Student: The starting design is an 82-residue minibinder against ribosomal-protein-alanine N-acetyltransferase from Methanohalophilus.

Target: MLFRRFEGRDFAEVLQIEMEAFDDHDPYTYMNFYEMNPEGFLVAESGKTITGFVMGYRSSEQEGRIFSLAVKKEFQRRGIGQALLQVIQRHFRNLNVKYVRLEVRASNKNARRLYSRMGFVDSWYEPGYYIDGECGIIMKKYLYPAGLYEDLLTDNWPVIS

Starting binder: LTPAERKFKAILKPVSATFSSFVRALKRGKSVDEDDVIDLLDELEEIINDPDIPEKYLYVLKWLYKKSELILEEVRKRKARQ

Structure prediction before any mutation:
């Protein structure tokens, strides 16, 4: 499994994964993110297949934000989501980010369990956060010293150059 | 951004929004006007054939075209079941 920066040729596969996982984002949003935050747009690749992606950006001097994370359905439950989170957190540490924030649907139990296992903690509930009126959960993780995370990240994941 | 990138970013925004509205409607079991999908396909074809198009926009616009063809097929299939 290779983890690398997203490139323009990846659009079709990433948009397909997004379309299967969500219906909240459109292709313009993904192009805009790529152009504004190319270093925070990362893909997981096995052979010539994109298996998942993560999109994160530095939202303030001390805050990193995960905008989107998805794993192709056929490749779920293989630790790819966890690996993508570890890679984006390494990216945030290299940017001197102090904590990472994300939003998740209260009903998305699988994503919430993944984020909790990775050390994210519920920070607050935002009623009516999503267009359909569902509550959003704001989760945060304060980043630990780089040495701890580097030990965890050296197994099978490439260093992002 | 280059001048070409600014141009095609501005072009991508409305066609992307139109495409996404069709997808949302179909997922909710709502009707989509066949002629509106055909109009999007015609617009995308014209944009894709612009020789100044940057490659990254070409990838996204070709993806939109292919998916809009599938949307048209689905709209026609649902109409035939009515």
């Amino acid at each position: 499994m290779l983890f690398r920066r997203f490139e323009g040729r990846d659009f079709a596969e990433v948009l397909q994964i997004e379309m299967e996982a969500f219906d909240d984002h459109d292709p313009y949003t993904y192009m805009n993110f790529y152009e504004m935050n190319p270093e925070g747009f990362l893909v997981a690749e096995s052979g010539k297949t994109i298996t998942g992606f993560v999109m994160g950006y530095r939202s303030s001097e001390q805050e990193g934000r995960i905008f989107s994370l998805a794993v192709k359905k056929e490749f779920q439950r293989r630790g790819i989501g966890q690996a993508l989170l570890q890679v984006i957190q390494r990216h945030f540490r290299n940017l001197n980010v102090k904590y990472v924030r994300l939003e998740v649907r209260a009903s998305n139990k699988n994503a919430r369990r993944l984020y909790s296992r990775m050390g994210f903690v519920d920070s607050w509930y935002e009623p009516g956060y999503y267009i359909d009126g569902e509550c959003g959960i704001i989760m945060k993780k304060y980043l630990y010293p780089a040495g701890l995370y580097e030990d965890l990240l050296t197994d099978n994941w490439p260093v992002i150059s | 951004l280059t001048p070409a990138e600014r141009k095609f970013k501005a072009i991508l925004k409305p066609v992307s929004a139109t495409f996404s509205s069709f997808v949302r409607a179909l997922k909710r079991g709502k009707s989509v006007d066949e002629d509106d999908v055909i109009d999007l396909l015609d617009e995308l074809e014209e944009i894709i054939n612009d020789p100044d198009i940057p490659e990254k926009y070409l990838y996204v616009l070709k993806w939109l075209y292919k998916k809009s063809e599938l949307i048209l097929e689905e709209v026609r299939k649902r109409k035939a079941r009515q």

How does it sit?

Tutor: Two of its helices lie against a largely helical patch. On binder helix 1, Lys9, Leu12, Lys13 and Ser16 gather around the target's Tyr28. On helix 3, Lys56, Tyr57 and Val60 meet the target's Met31, while Trp63 covers the target's Ala12, Leu15, Met19 and Pro27. All structures and effects on binding here are computed, not measured.

Student: Tell me plainly whether changing the binder's lysine 56 to isoleucine helps or harms binding.

Tutor: Neither, really, in the prediction. Lys56 rests against target Met31 and forms a salt bridge with Glu35. Isoleucine gives up the bridge but touches the target's Gly8, Phe11, Met31 and Tyr34, so extra nonpolar contact may compensate. The starting design remains the current lead.

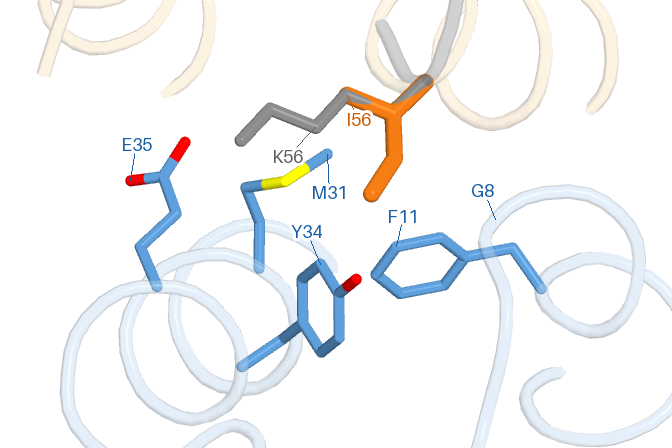
Lysine 56 to isoleucine, with the old side chain gray, the new one orange, and target Gly8, Phe11, Met31, Tyr34 and Glu35 blue. The close-ups each come from a single predicted structure, whose polar contacts are dashed; the text counts only contacts that most of the models share.

Student: True or false: tryptophan 63 to tyrosine makes a weaker binder.

Tutor: False, it is predicted to be stronger. Tyrosine keeps contact with target Ala12 and Leu15, and trades a hydrogen bond to Ala12's backbone for one to target His25. Binder Tyr59 also reaches target Phe11. A ring tipped with a hydroxyl seems to suit this partly polar spot. The variant becomes the current lead.

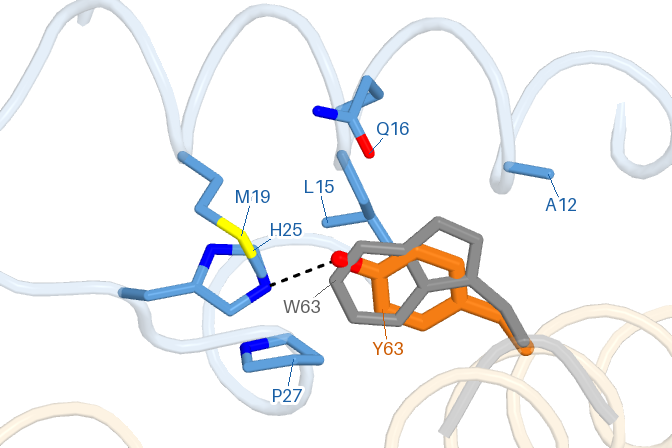
Tryptophan 63 to tyrosine, beside target Ala12, Leu15, Met19, His25 and Pro27.

Student: How does lysine 56 to asparagine compare with the current lead?

Tutor: Its predicted affinity falls far short. Lys56 lies along target Met31, Tyr34 and Glu35, whereas the variant cannot be placed reliably. Short, polar asparagine probably supplies neither lysine's charge pairing nor isoleucine's nonpolar surface.

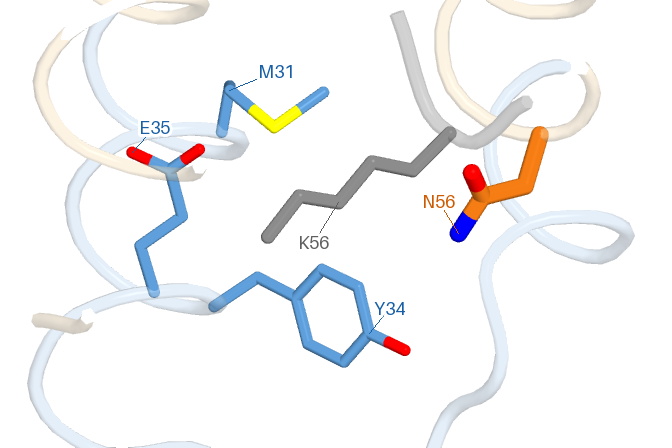
Lysine 56 to asparagine, overlaid on the earlier pose near target Met31, Tyr34 and Glu35.

Student: Does phenylalanine 19 to tyrosine help or harm?

Tutor: It harms predicted binding. Phe19 touches target Met19, His25 and Pro27. Tyrosine adds a hydrogen bond to His25 but leaves Met19. Binder Lys27 also loses its bond to that methionine's backbone, and binder Tyr59 parts from target Phe11. The new bond apparently does not repay those losses.

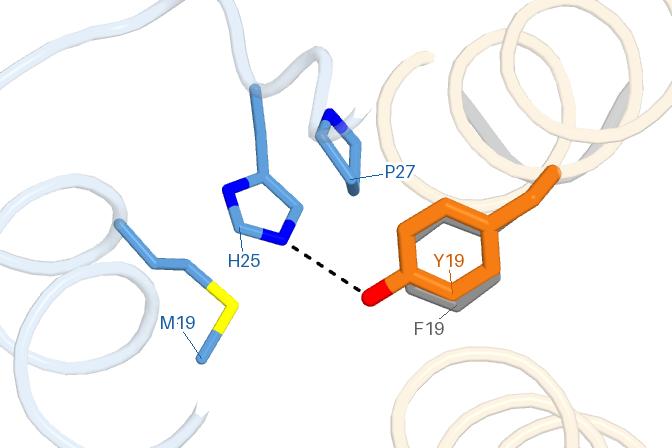
Phenylalanine 19 to tyrosine, with target Met19, His25 and Pro27.

Student: True or false: serine 20 to alanine weakens binding.

Tutor: True, it is predicted to become much weaker. The serine hydroxyl bonds to the backbone of target His25, while alanine merely rests against target Asp26. Although binder Val23 gains contact with target Met19, the missing hydrogen bond likely matters more.

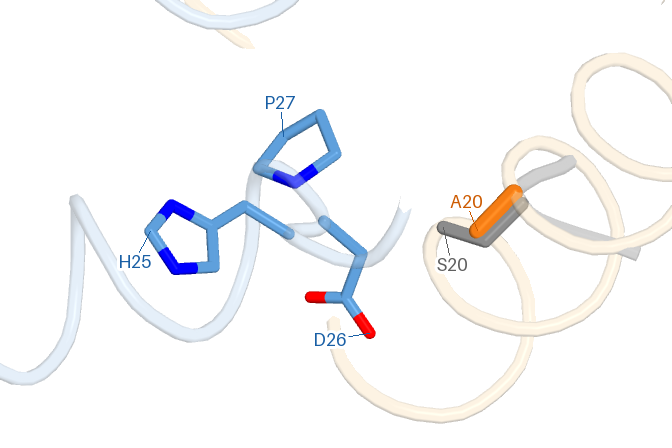
Serine 20 to alanine, beside target His25, Asp26 and Pro27.

Student: I would like to know how lysine 13 to asparagine compares with the current lead.

Tutor: It falls far below it in modelled affinity. Lys13 lies against target Tyr28, and no dependable arrangement emerges with asparagine. Lysine's long carbon chain may cover the aromatic ring in a way that a short amide cannot.

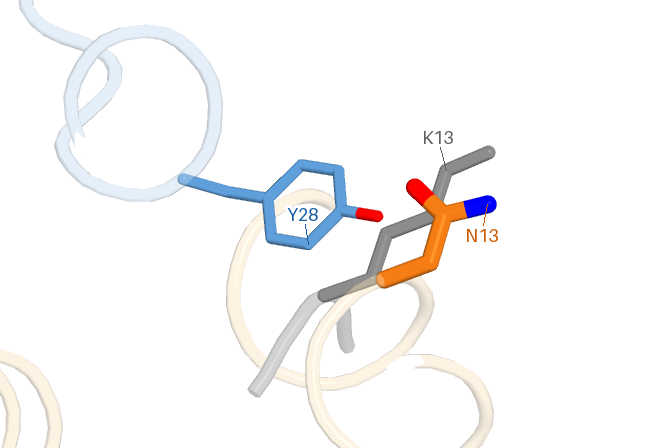
Lysine 13 to asparagine, next to target Tyr28.

Student: Tell me whether tyrosine 57 to valine helps or harms.

Tutor: It harms predicted binding greatly. Tyr57 both leans on target Met31 and hydrogen bonds to Glu35. With valine the binder's position is uncertain, plausibly because valine has neither the reach nor the hydroxyl for those jobs.

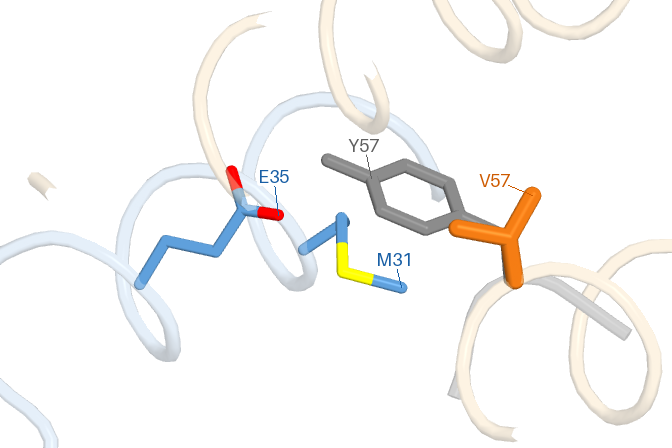
Tyrosine 57 to valine, superimposed on the earlier pose by target Met31 and Glu35.

Student: True or false: leucine 64 to isoleucine makes binding weaker.

Tutor: False, computed binding becomes stronger. Both side chains touch target Pro27, and binder Tyr59 loses its contact with target Phe11, so the contacts do not explain the gain. Ile64 joins Tyr63 in the current lead.

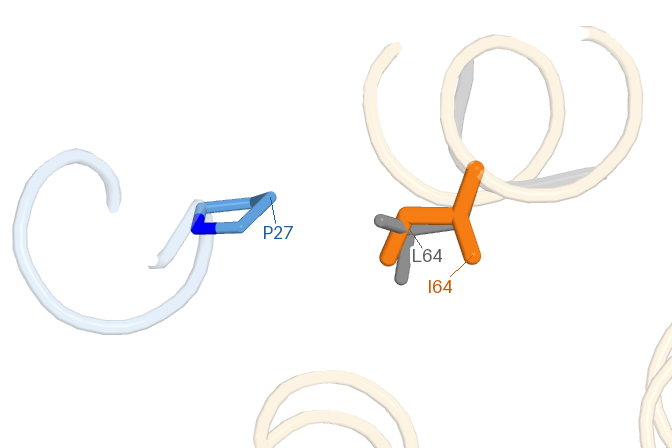
Leucine 64 to isoleucine, beside target Pro27.

Student: How does valine 60 to isoleucine measure up to that design?

Tutor: It is predicted to fall far short. Val60 sits against target Phe11 and Met31. Isoleucine keeps both and also reaches target Leu15 and Pro27. Its extra carbon may crowd a space that valine already fills, so touching more residues need not mean fitting better.

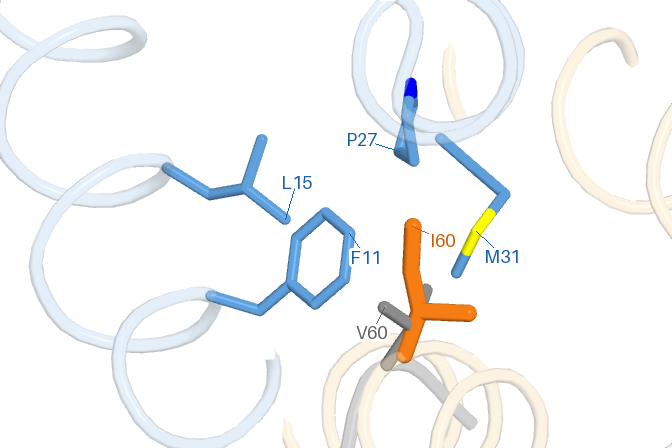
Valine 60 to isoleucine, among target Phe11, Leu15, Pro27 and Met31.

Student: Does serine 16 to tyrosine help or harm binding?

Tutor: It does severe harm in the prediction. Ser16 nestles against target Tyr28, hydrogen bonding to its backbone and to target Asp26. The variant has no trustworthy placement, and a bulky ring probably cannot fit where the chains approach so closely.

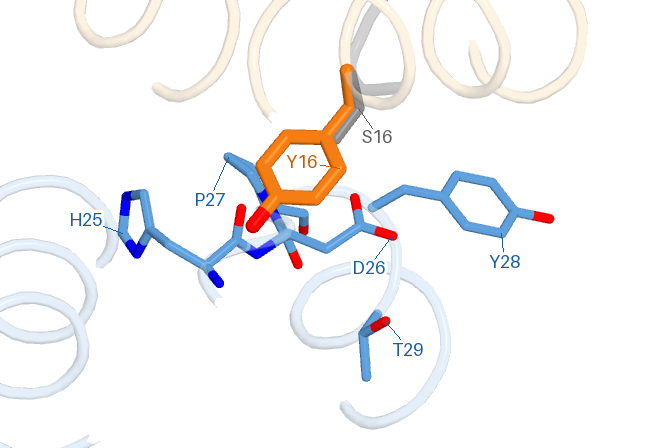
Serine 16 to tyrosine, laid onto the earlier pose near target His25, Asp26, Pro27 and Tyr28.

Student: True or false: serine 16 to lysine gives a weaker binder.

Tutor: True, it is expected to be far weaker. Lysine could in principle pair with target Asp26, but no convincing complex results. As with tyrosine, the likely trouble is a large side chain replacing a small hydroxyl that bonds to the target at close range.

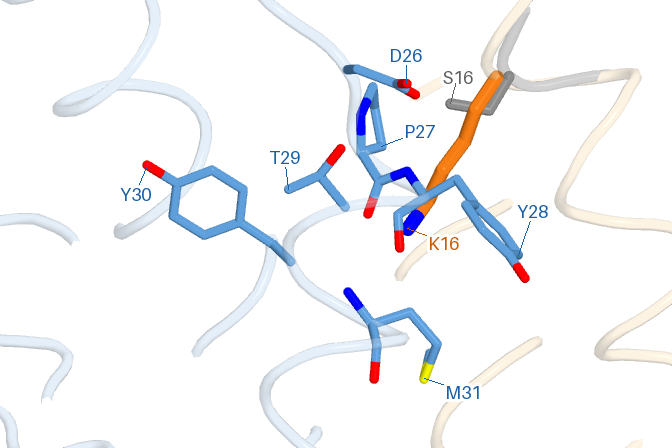
Serine 16 to lysine, overlaid on the earlier pose along target Asp26 through Met31.

Student: Where does isoleucine 64 to tyrosine stand against the current lead?

Tutor: Far behind in predicted affinity. Ile64 rests on target Pro27, while tyrosine leaves the binding geometry unresolved. Its rigid ring and polar tip may be too much for this small nonpolar contact.

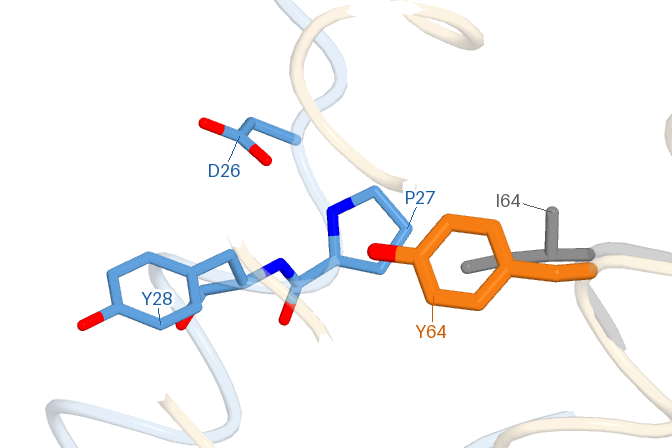
Isoleucine 64 to tyrosine, superimposed on the earlier pose by target Asp26, Pro27 and Tyr28.

Student: Plainly, does lysine 56 to aspartate help or harm?

Tutor: It harms modelled binding badly. Lysine's contacts with target Met31 and Glu35 give way to an uncertain placement. Aspartate, like asparagine, offers little nonpolar surface, and its negative charge may also repel Glu35.

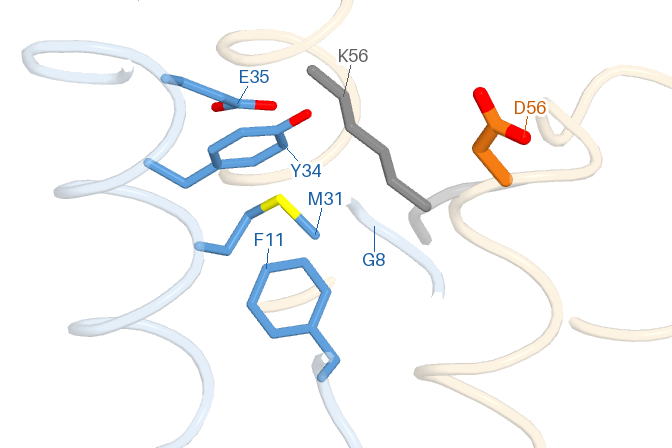
Lysine 56 to aspartate, laid onto the earlier pose near target Phe11, Met31, Tyr34 and Glu35.

Student: True or false: tyrosine 63 to isoleucine weakens the binder's hold.

Tutor: True, and by a large predicted margin. Isoleucine touches target Leu15, Met19 and Pro27 but cannot hydrogen bond to His25. The binder shifts, gaining contacts with target Asp24 and Asp26, while its Lys9 and Ser16 lose bonds to target Asn32 and the Tyr28 backbone, respectively. This suggests that Tyr63 helps position the whole interface.

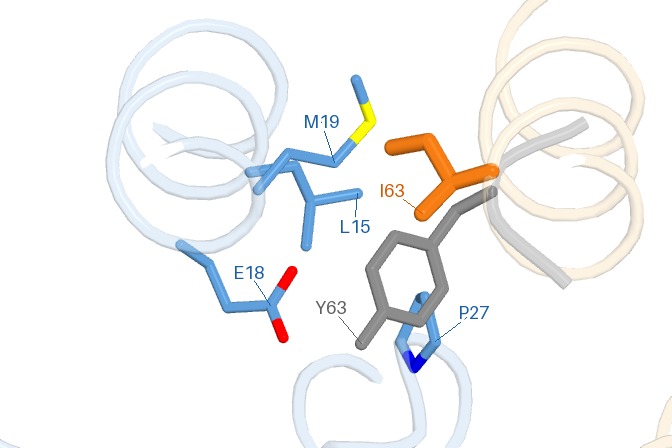
Tyrosine 63 to isoleucine, with the old binder laid onto the new pose near target Leu15, Glu18, Met19 and Pro27.

Student: How does tyrosine 57 to serine compare with the current lead?

Tutor: Its computed affinity is far lower. Serine only grazes target Met31 and makes no bond to Glu35. Binder Lys56 also loses Met31, though binder Val60 gains target Pro27. Together with the valine trial, this suggests that the position needs tyrosine's reach, since a hydroxyl on a short side chain is not enough.

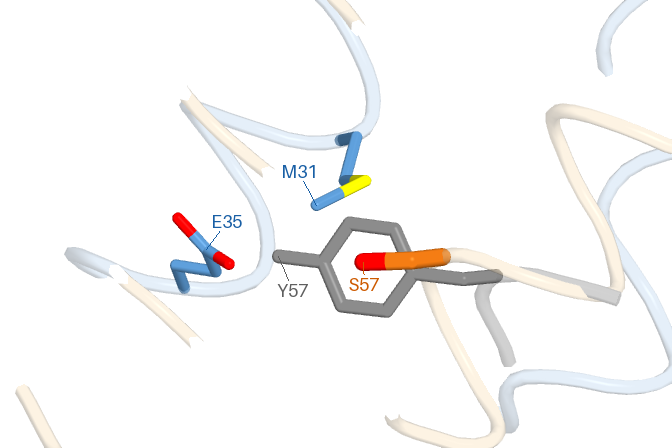
Tyrosine 57 to serine, with target Met31 and Glu35.

Student: Tell me whether isoleucine 64 to methionine helps or harms.

Tutor: Neither, really, as predicted binding barely shifts. Flexible, nonpolar methionine keeps the contact with target Pro27. Elsewhere, gains and losses around target Phe11, Met31 and Glu35 appear to cancel, even with binder Glu5 nearing the like-charged Glu35. The current lead keeps isoleucine.

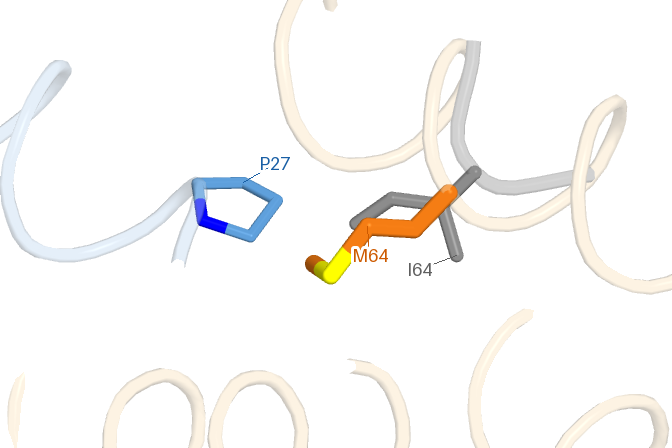
Isoleucine 64 to methionine, beside target Pro27.

Student: True or false: lysine 67 to threonine makes a weaker binder.

Tutor: False, it is predicted to be stronger. Lys67 hydrogen bonds to target Gln16 and lies against Met19, whereas threonine just brushes Met19. Meanwhile binder Arg24 gains a salt bridge with target Asp24, and binder Tyr59 regains target Phe11. The benefit may therefore be indirect, with the shorter side chain letting other contacts settle. This variant becomes the current lead.

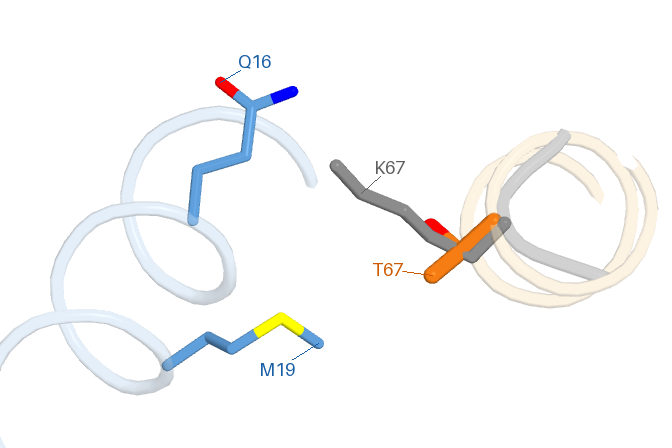
Lysine 67 to threonine, near target Gln16 and Met19.

Student: Which design ranks best overall?

Tutor: The one combining three substitutions: tryptophan 63 to tyrosine, leucine 64 to isoleucine and lysine 67 to threonine. Its predicted binding is far better than the starting design's, and its interface is modelled with confidence.

Final binder: LTPAERKFKAILKPVSATFSSFVRALKRGKSVDEDDVIDLLDELEEIINDPDIPEKYLYVLKYIYKTSELILEEVRKRKARQ

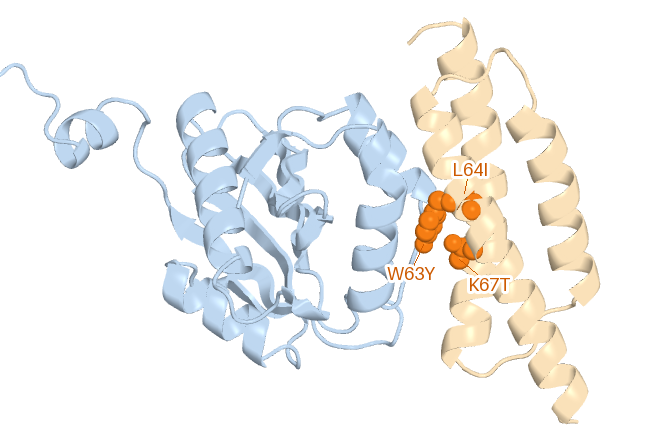
The final complex, with the target pale blue, the binder pale orange and the substituted side chains Tyr63, Ile64 and Thr67 as orange spheres.

Student: What does this target want from a binder?

Tutor: On binder helix 1, the predictions favor small hydroxyl side chains at 16 and 20, bonding to the target's stretch from His25 to Tyr28. They also favor lysine's long chain at 13 against target Tyr28, and phenylalanine over tyrosine at 19.

On helix 3, they favor tyrosines at 57 and 63, each combining ring contact with a hydrogen bond, to target Glu35 and His25 respectively. Position 56 accepts lysine or isoleucine, both offering nonpolar surface to target Met31. Position 60 prefers compact valine, and 64 takes isoleucine or methionine against target Pro27. At 67, threonine does better than lysine despite touching less.

The predictions argue against short polar residues at 13 and 56, removing the hydroxyl at 20, giving up the ring at 57 or 63, adding bulk at 16 or 60, and placing tyrosine at 64.